# Designing a minibinder against phage shock protein A

The target was phage shock protein A from Gammaproteobacteria.

Target sequence: MYQALNKQRQINDMRQRQQEIQEKLGGELSDPKLKAGLLAESQEIARLIPQIENYVTDVNAPAEHQAKEVEAAESKIAANKERTSKLLRTLLKKQSKLITDQAEAQAEKDKLEKEVNRLASDPEAHAQAKAKLATHEAKIARLNQVSDAIKFNQKNAIDIAAGDVQLQVTDPNALASIALCQRKVEDAMDGTIAHDMAIDALRNEQAKAEREFLGEVDAYEEA

Starting binder: MSKKERKKLARLAKKDPKAYHIYMLKDYIKEAEELAKQYRNLKYDGGDDGKDNEKIRKEMLDINKLFLDDAKERLREVENSD

Modelled complex:
Amino acid sequence: MYQALNKQRQINDMRQRQQEIQEKLGGELSDPKLKAGLLAESQEIARLIPQIENYVTDVNAPAEHQAKEVEAAESKIAANKERTSKLLRTLLKKQSKLITDQAEAQAEKDKLEKEVNRLASDPEAHAQAKAKLATHEAKIARLNQVSDAIKFNQKNAIDIAAGDVQLQVTDPNALASIALCQRKVEDAMDGTIAHDMAIDALRNEQAKAEREFLGEVDAYEEA
Amino acid sequence: MSKKERKKLARLAKKDPKAYHIYMLKDYIKEAEELAKQYRNLKYDGGDDGKDNEKIRKEMLDINKLFLDDAKERLREVENSD
């Protein structure tokens, strides 16, 4: 991380300066004002180093906790999506066979209608052809009942899965972790030196997690 | 469903999304179980069409059972969550 490198350089520079001051104070200095100035600078450096180290720790700890909470939520959403996908793949196979069966049944119906028309002048054969057509039309009606069962369960499975994702996305524990991470970034910016890459890393992880959650919600709502 | 019932459900969805989701799961389960009873009670004649009719009945029951079992499991998971 570029920001972590800059903070380590700042600490290293401050420690090097502190060593230079100690070398100068270890020599013979006759100027009391210079000696007092060097001591004051050394004390200020000693005060700042822990503040910079604590700031970096305070920014990074919420990001790690947030990353774990986001990963857990992503895992729950992925499992829900896979469960739903298995059910819908089973329906897709049944729907594909049904479409084929419906197309074949319609072609046979068309053939039987032509036969009824062809036999119109033979009363007994015409009546038999009409009875055969009626039996076949009942078969088409039963295939339509399977279509209705597929549509009913497909819609409800999609609606149920969307509801589960909505509850997972609005989980108070996940939302509390996101809000805590945002507050820690704001506190770090208000109370100390801005550490651009550490803050940017936290914001990028939040934005990534939010885009991934929104992508999952949009996919379920559209299906 | 009445206008009053739709308004009450819309309020529930807004104020208590978990309770609304449980209601929708229970409503779906009830409808699927009623449809399964209807499918089992369908009377089909024997012969070639009777054999096809039993295959169709079994297909509708298989579809319903697959999704009913999943919905019941989801309901247990939601009701057991904090």

All structures and effects on binding described here were computed, reflecting a prediction model's assessment of the interface rather than any measurement.

## Binder helix 2 and the following loop

Trial 1, L35Q + D49W, left predicted binding essentially unchanged. On binder helix 2, glutamine lay against the target's F152 as leucine had. In the loop, D49 had only grazed the target's T135, whereas tryptophan covered T135 and K139. However, binder N53 lost its packing against the target's R142, which may have offset any gain. The starting design remained the parent sequence.

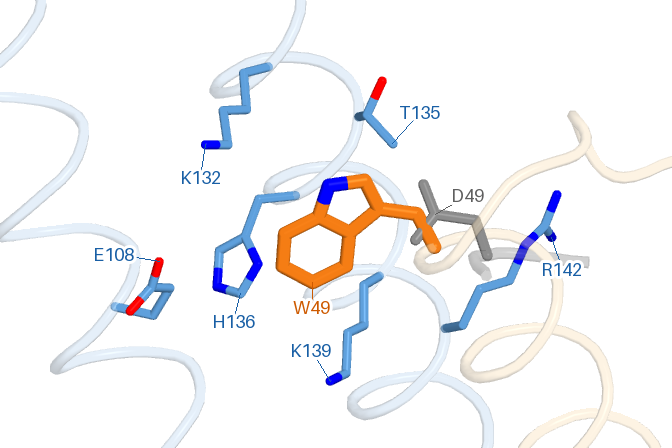
D49W near target T135, K139 and R142, with the old side chain gray, the new one orange and target residues blue. Each close-up shows one of several predicted models, with close polar atoms joined by dashes; the text goes by what most predictions agree on, which may be fewer bonds.

E31L + D49L, in trial 2, was predicted to impair binding and was dropped. Leucine kept position 31 of helix 2 against the target's F152, and L49 reached the target's T135 and K139. These contacts did not explain the decline, though replacing acidic side chains with greasy ones at partly exposed sites can be costly.

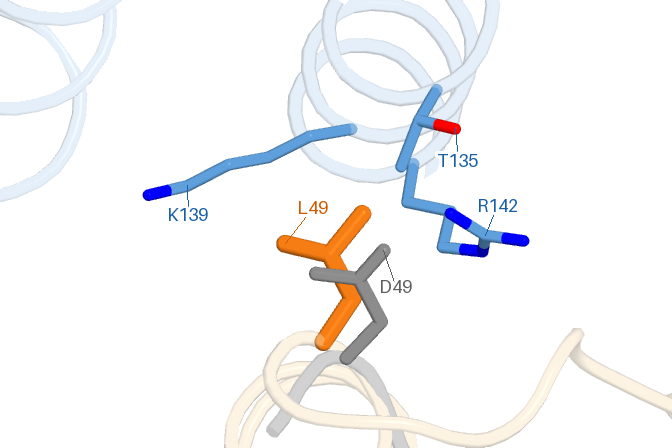
D49L with target T135, K139 and R142.

## Binder helix 3 and the start of helix 2

In trial 3, M60Y + F67D sharply reduced predicted binding, and the variant could not be placed reliably on the target. Both positions were on helix 3. M60 had rested on the target's Q145 and V146, and F67 among its L87, L91, N153 and A157. Aspartate probably suited that largely nonpolar site poorly, and the rigid tyrosine may have added crowding.

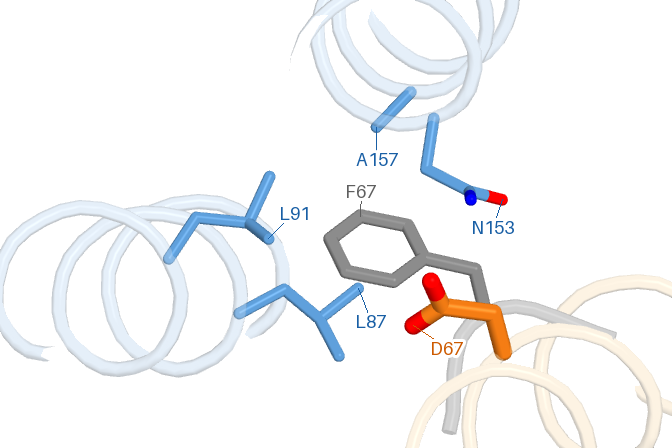
F67D, overlaid on the earlier pose, with target L87, L91, N153 and A157.

The calculation strongly disfavored I56L + R74E in trial 4, yielding no dependable complex. On helix 3, I56 had leaned on the target's R142. R74 had hydrogen-bonded to the target's T84, lain against I160 and formed a salt bridge with D164, despite the like charge of R83 nearby. Reversing its charge beside D164 seemed more disruptive than exchanging isoleucine for leucine, but the mutations were not tested separately.

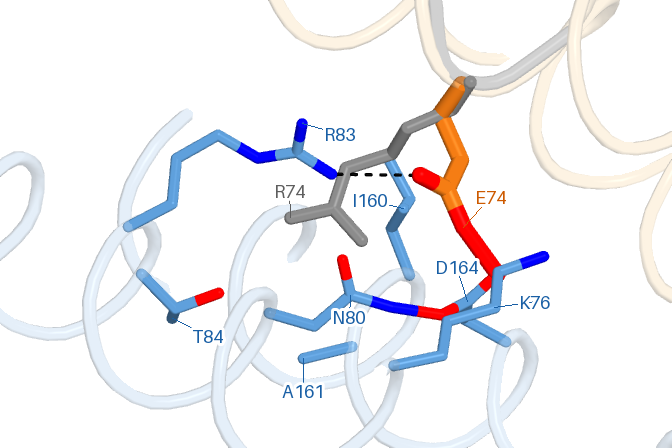
R74E with target residues including R83, T84, I160 and D164.

Trial 5, K18Y + D70L, was expected to be a much weaker binder, with an uncertain binding position. K18 on helix 2 had merely brushed the target's L167. D70 on helix 3 had paired with the target's R83 and touched L87. Leucine could offer nonpolar contact but no salt bridge, a plausible source of the loss.

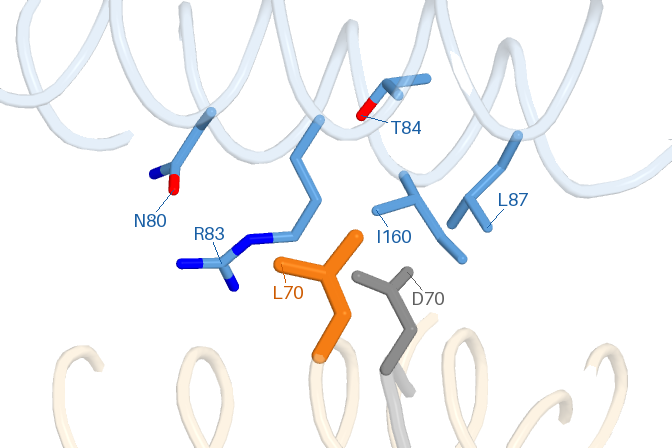
D70L with target residues including R83, T84 and L87.

With H21M + D70S in trial 6, predicted binding again fell steeply and no trustworthy arrangement emerged. H21 on helix 2 had fitted against the target's I160, G163 and D164, hydrogen-bonding to the last. Methionine could not reproduce that bond, and serine had no charge to offer the target's R83. Either loss could have mattered.

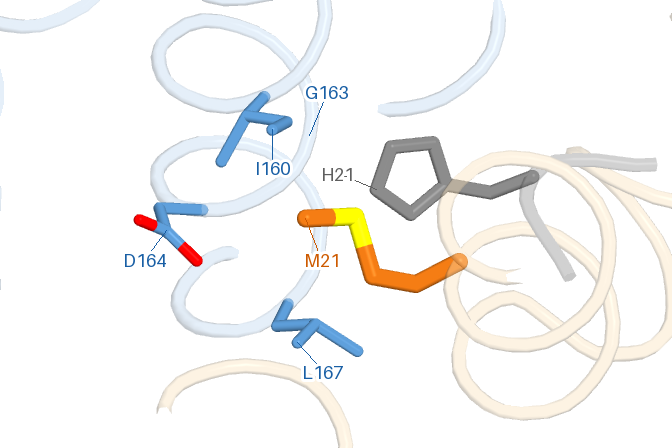
H21M with target I160, G163, D164 and L167.

## The target's F152 patch and its neighbors

A32Y + D52Q was predicted to bind far more weakly in trial 7. Where A32 on helix 2 had scarcely reached the target's F152, tyrosine packed against it and hydrogen-bonded to N153 and N156. Binder Y28 lost its own contacts with F152 and N153, bonding to the target's D159 instead. On helix 3, Q52 lay closer against the target's K139 than D52 had, but lacked a complementary charge. The bulky new ring may have gained its contacts at a neighbor's expense.

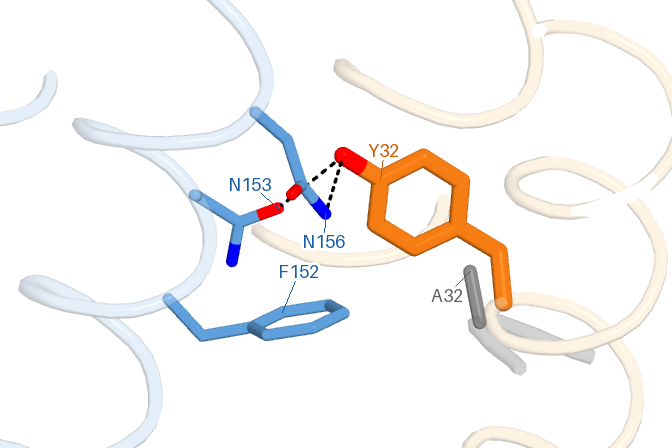
A32Y with target F152, N153 and N156.

Trial 8 combined K18L + D70N, which greatly reduced predicted binding and left the complex ill defined. Binder K18 had contributed little at the target's L167. Asparagine preserved roughly the shape of binder D70 without its charge, suggesting that pairing with the target's R83 mattered, although K18L could have shared the blame.

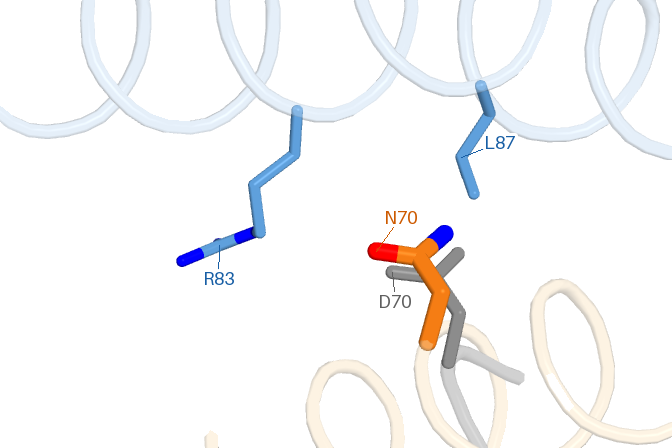
D70N with target R83 and L87.

In trial 9, F67E + E77M was heavily disfavored by the calculation, which found no convincing placement. A carboxylate again replaced the ring facing the target's L87 and L91, while methionine removed the salt bridge from E77 on helix 3 to the target's R83. Both substitutions plausibly hurt.

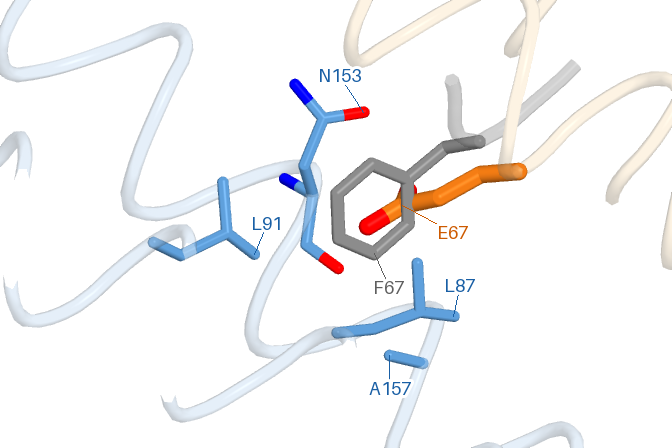
F67E with target L87, L91, N153 and A157.

Y28F + L42E improved predicted binding in trial 10. Phenylalanine on helix 2 retained the tyrosine's packing against the target's F152, N156 and I160 but gave up its hydrogen bond to N153, so the hydroxyl appeared dispensable. In the loop, L42 had made no consistent contact, and glutamate just reached the target's Q145. A polar residue may have suited that exposed spot, though neither mutation could be credited alone. Both entered the parent sequence.

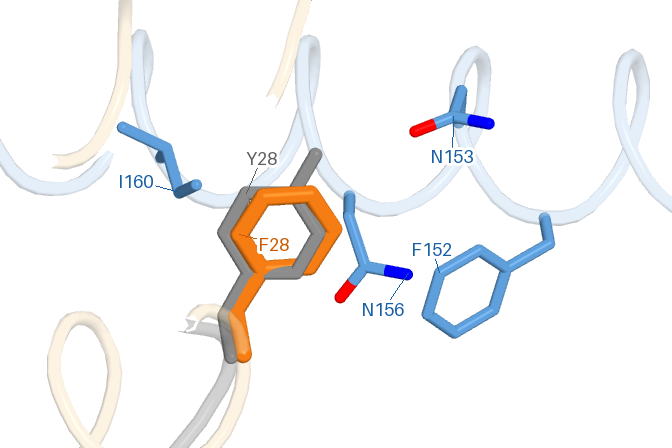
Y28F with target F152, N153, N156 and I160.

Trial 11, E31W + D49W, was expected to bind much more weakly than the new parent sequence. W31 added the target's N153 to the existing F152 contact, and W49 shifted the loop's contact from the target's T135 to A138, K139 and R142. Binder Y44 traded packing on R142 for a hydrogen bond, while binder L35 and I63 lost contact with the target's F152 and N153, respectively. Since D49W had been tolerated in trial 1, crowding by W31 was the likelier cause, though the background differed.

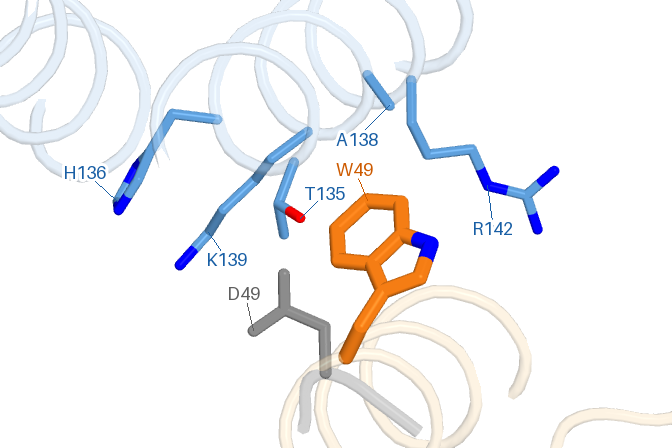
D49W with target T135, H136, A138, K139 and R142.

## Around the target's R83 and D164

F67D + E77K, in trial 12, was predicted to impair binding severely, and its docking was unreliable. Besides losing the ring beside the target's L87 and L91, the binder now presented lysine where glutamate had paired with the target's R83. A buried charge and repulsion were both possible causes.

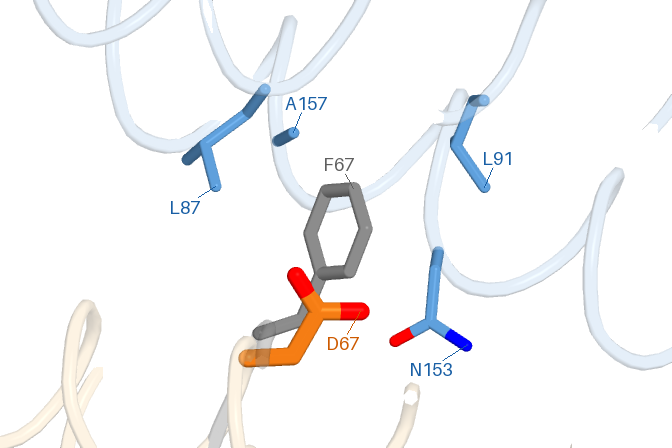
F67D, overlaid on the earlier pose, with target L87, L91, N153 and A157.

Predicted binding was also far lower for I63Q + R74D in trial 13, with no credible binding mode. I63 on helix 3 had nestled against the target's K94, I150 and N153, a site where glutamine would be more polar. Aspartate was probably too short to replace binder R74's hydrogen bonds to the target's N80 and T84, and carried the same charge as D164.

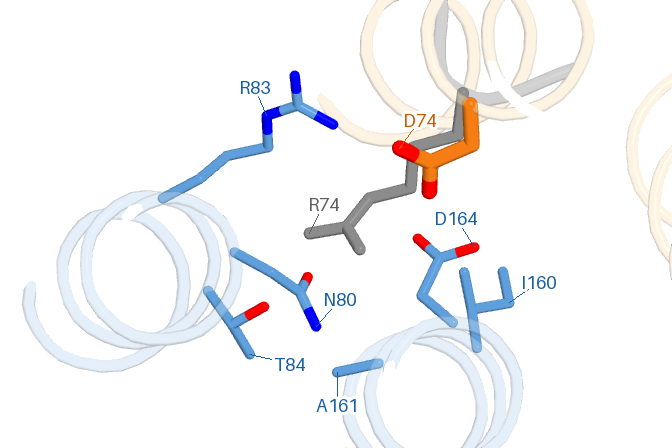
R74D, overlaid on the earlier pose, with target residues including N80, T84 and D164.

Trial 14 brought D70K + R74Q, an expected much weaker binder whose position on the target was unresolved. Lysine put a positive charge by the target's R83, and neutral glutamine could not form a salt bridge with its D164. The result was consistent with a need for complementary charges here.

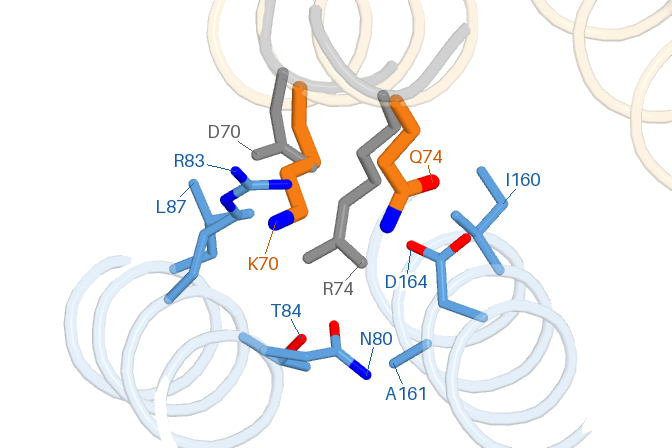
R74Q + D70K, overlaid on the earlier pose, with target residues including R83, L87 and D164.

The calculation strongly disfavored H21D + E31I in trial 15 and gave no reliable structure of the complex. Binder H21 had by now been touching the target's L167 as well as I160, G163 and D164. Aspartate would replace a hydrogen-bond donor with a charge repelled by D164. Isoleucine also removed the binder's glutamate beside the target's F152, so the cause remained ambiguous.

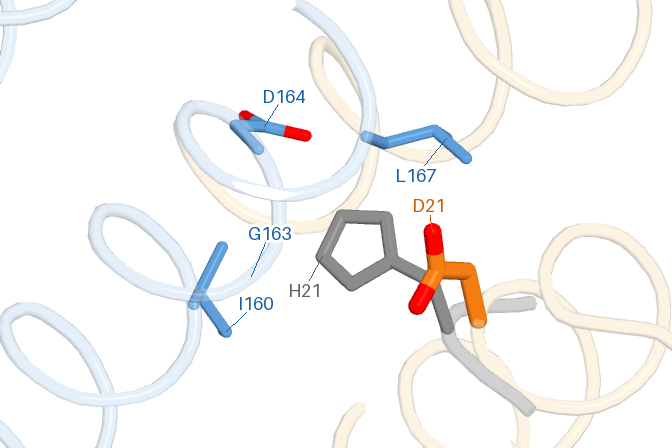
H21D, overlaid on the earlier pose, with target I160, G163, D164 and L167.

## The edge of helix 2 and the loop

In trial 16, M24F + A32S was predicted to bind more tightly. Neither original helix 2 residue had made lasting contact with the target. F24 now lay against the target's D159 and I160, while S32 lightly touched its F152. The ring probably extended the packing around I160, and serine was small enough to avoid the crowding suspected with tyrosine, but their contributions were not separated. Both mutations were carried into the parent sequence.

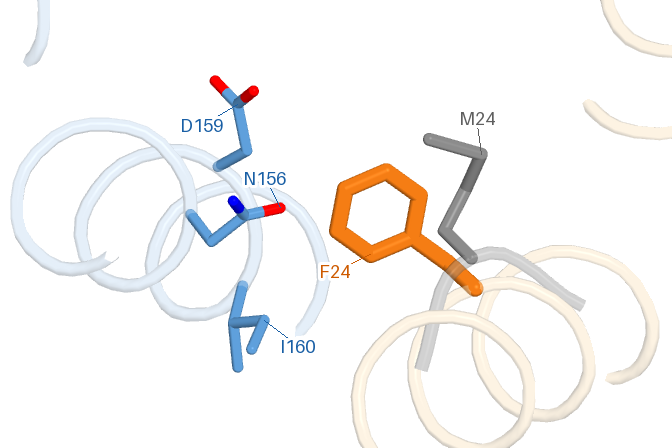
M24F with target N156, D159 and I160.

G47A + N53D made little difference to predicted binding in trial 17 and was not adopted. Alanine gave the loop a glancing contact with the target's T135. On helix 3, N53 had packed against and hydrogen-bonded to the target's R142, whereas aspartate hardly met it. Opposite charges alone did not produce a salt bridge.

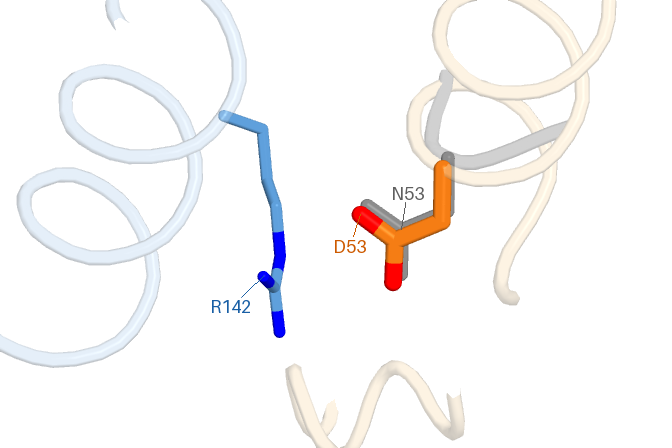
N53D with target R142.

Trial 18, G47A + K55A, left predicted binding about level, and the parent sequence was retained. A47 again skimmed the target's T135, and position 55 on helix 3 had no persistent target contact as either lysine or alanine. Both sites appeared peripheral.

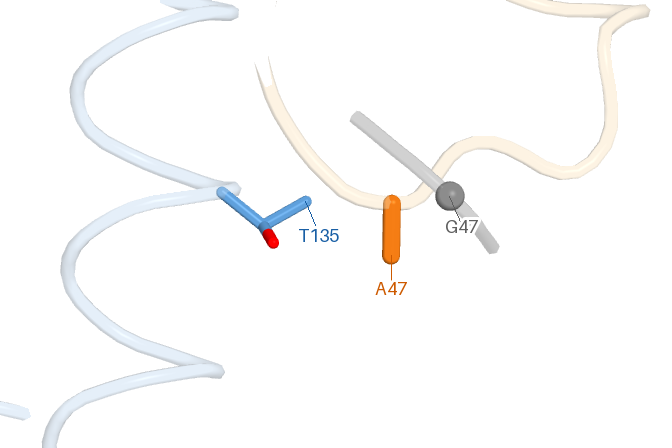
G47A with target T135.

## The interface as a whole

The best design came from trial 16 and carried M24F + Y28F + A32S + L42E. Its predicted binding was greatly improved over the start, with a confidently modelled interface in which binder E42 hydrogen-bonded to the target's Q145.

Final binder: MSKKERKKLARLAKKDPKAYHIYFLKDFIKESEELAKQYRNEKYDGGDDGKDNEKIRKEMLDINKLFLDDAKERLREVENSD

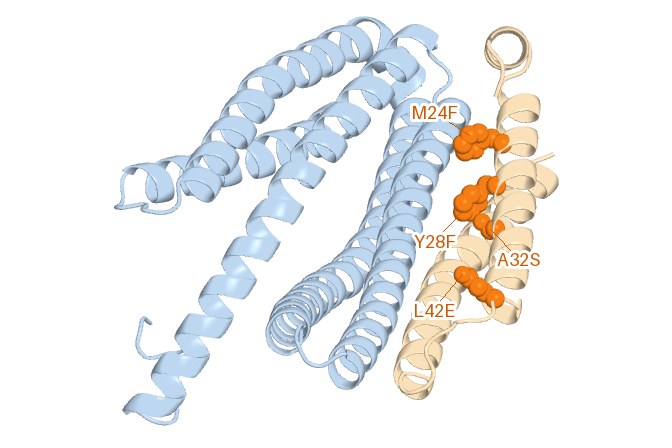
The final complex, with the target pale blue, the binder pale orange and side chains that differ from the start as orange spheres.

The predictions favored a nonpolar center on the binder: F67 against the target's L87 and L91, I63 against I150, M60 against V146, and F24, L25 and F28 around I160. Around it they favored matched polar groups, with binder D70 and E77 facing the target's R83, and binder R74 and H21 engaging its D164. Beside the target's F152, they favored keeping binder E31 and a small residue at position 32, while glutamate suited loop position 42.

Because mutations came in pairs, these preferences were inferences. The changes to avoid, by these predictions, were acidic residues at binder position 67, neutralized or reversed charges at 70 and 74, and bulky rings at 31 or 32. Extra loop contact near the target's T135 and K139 brought no evident predicted benefit.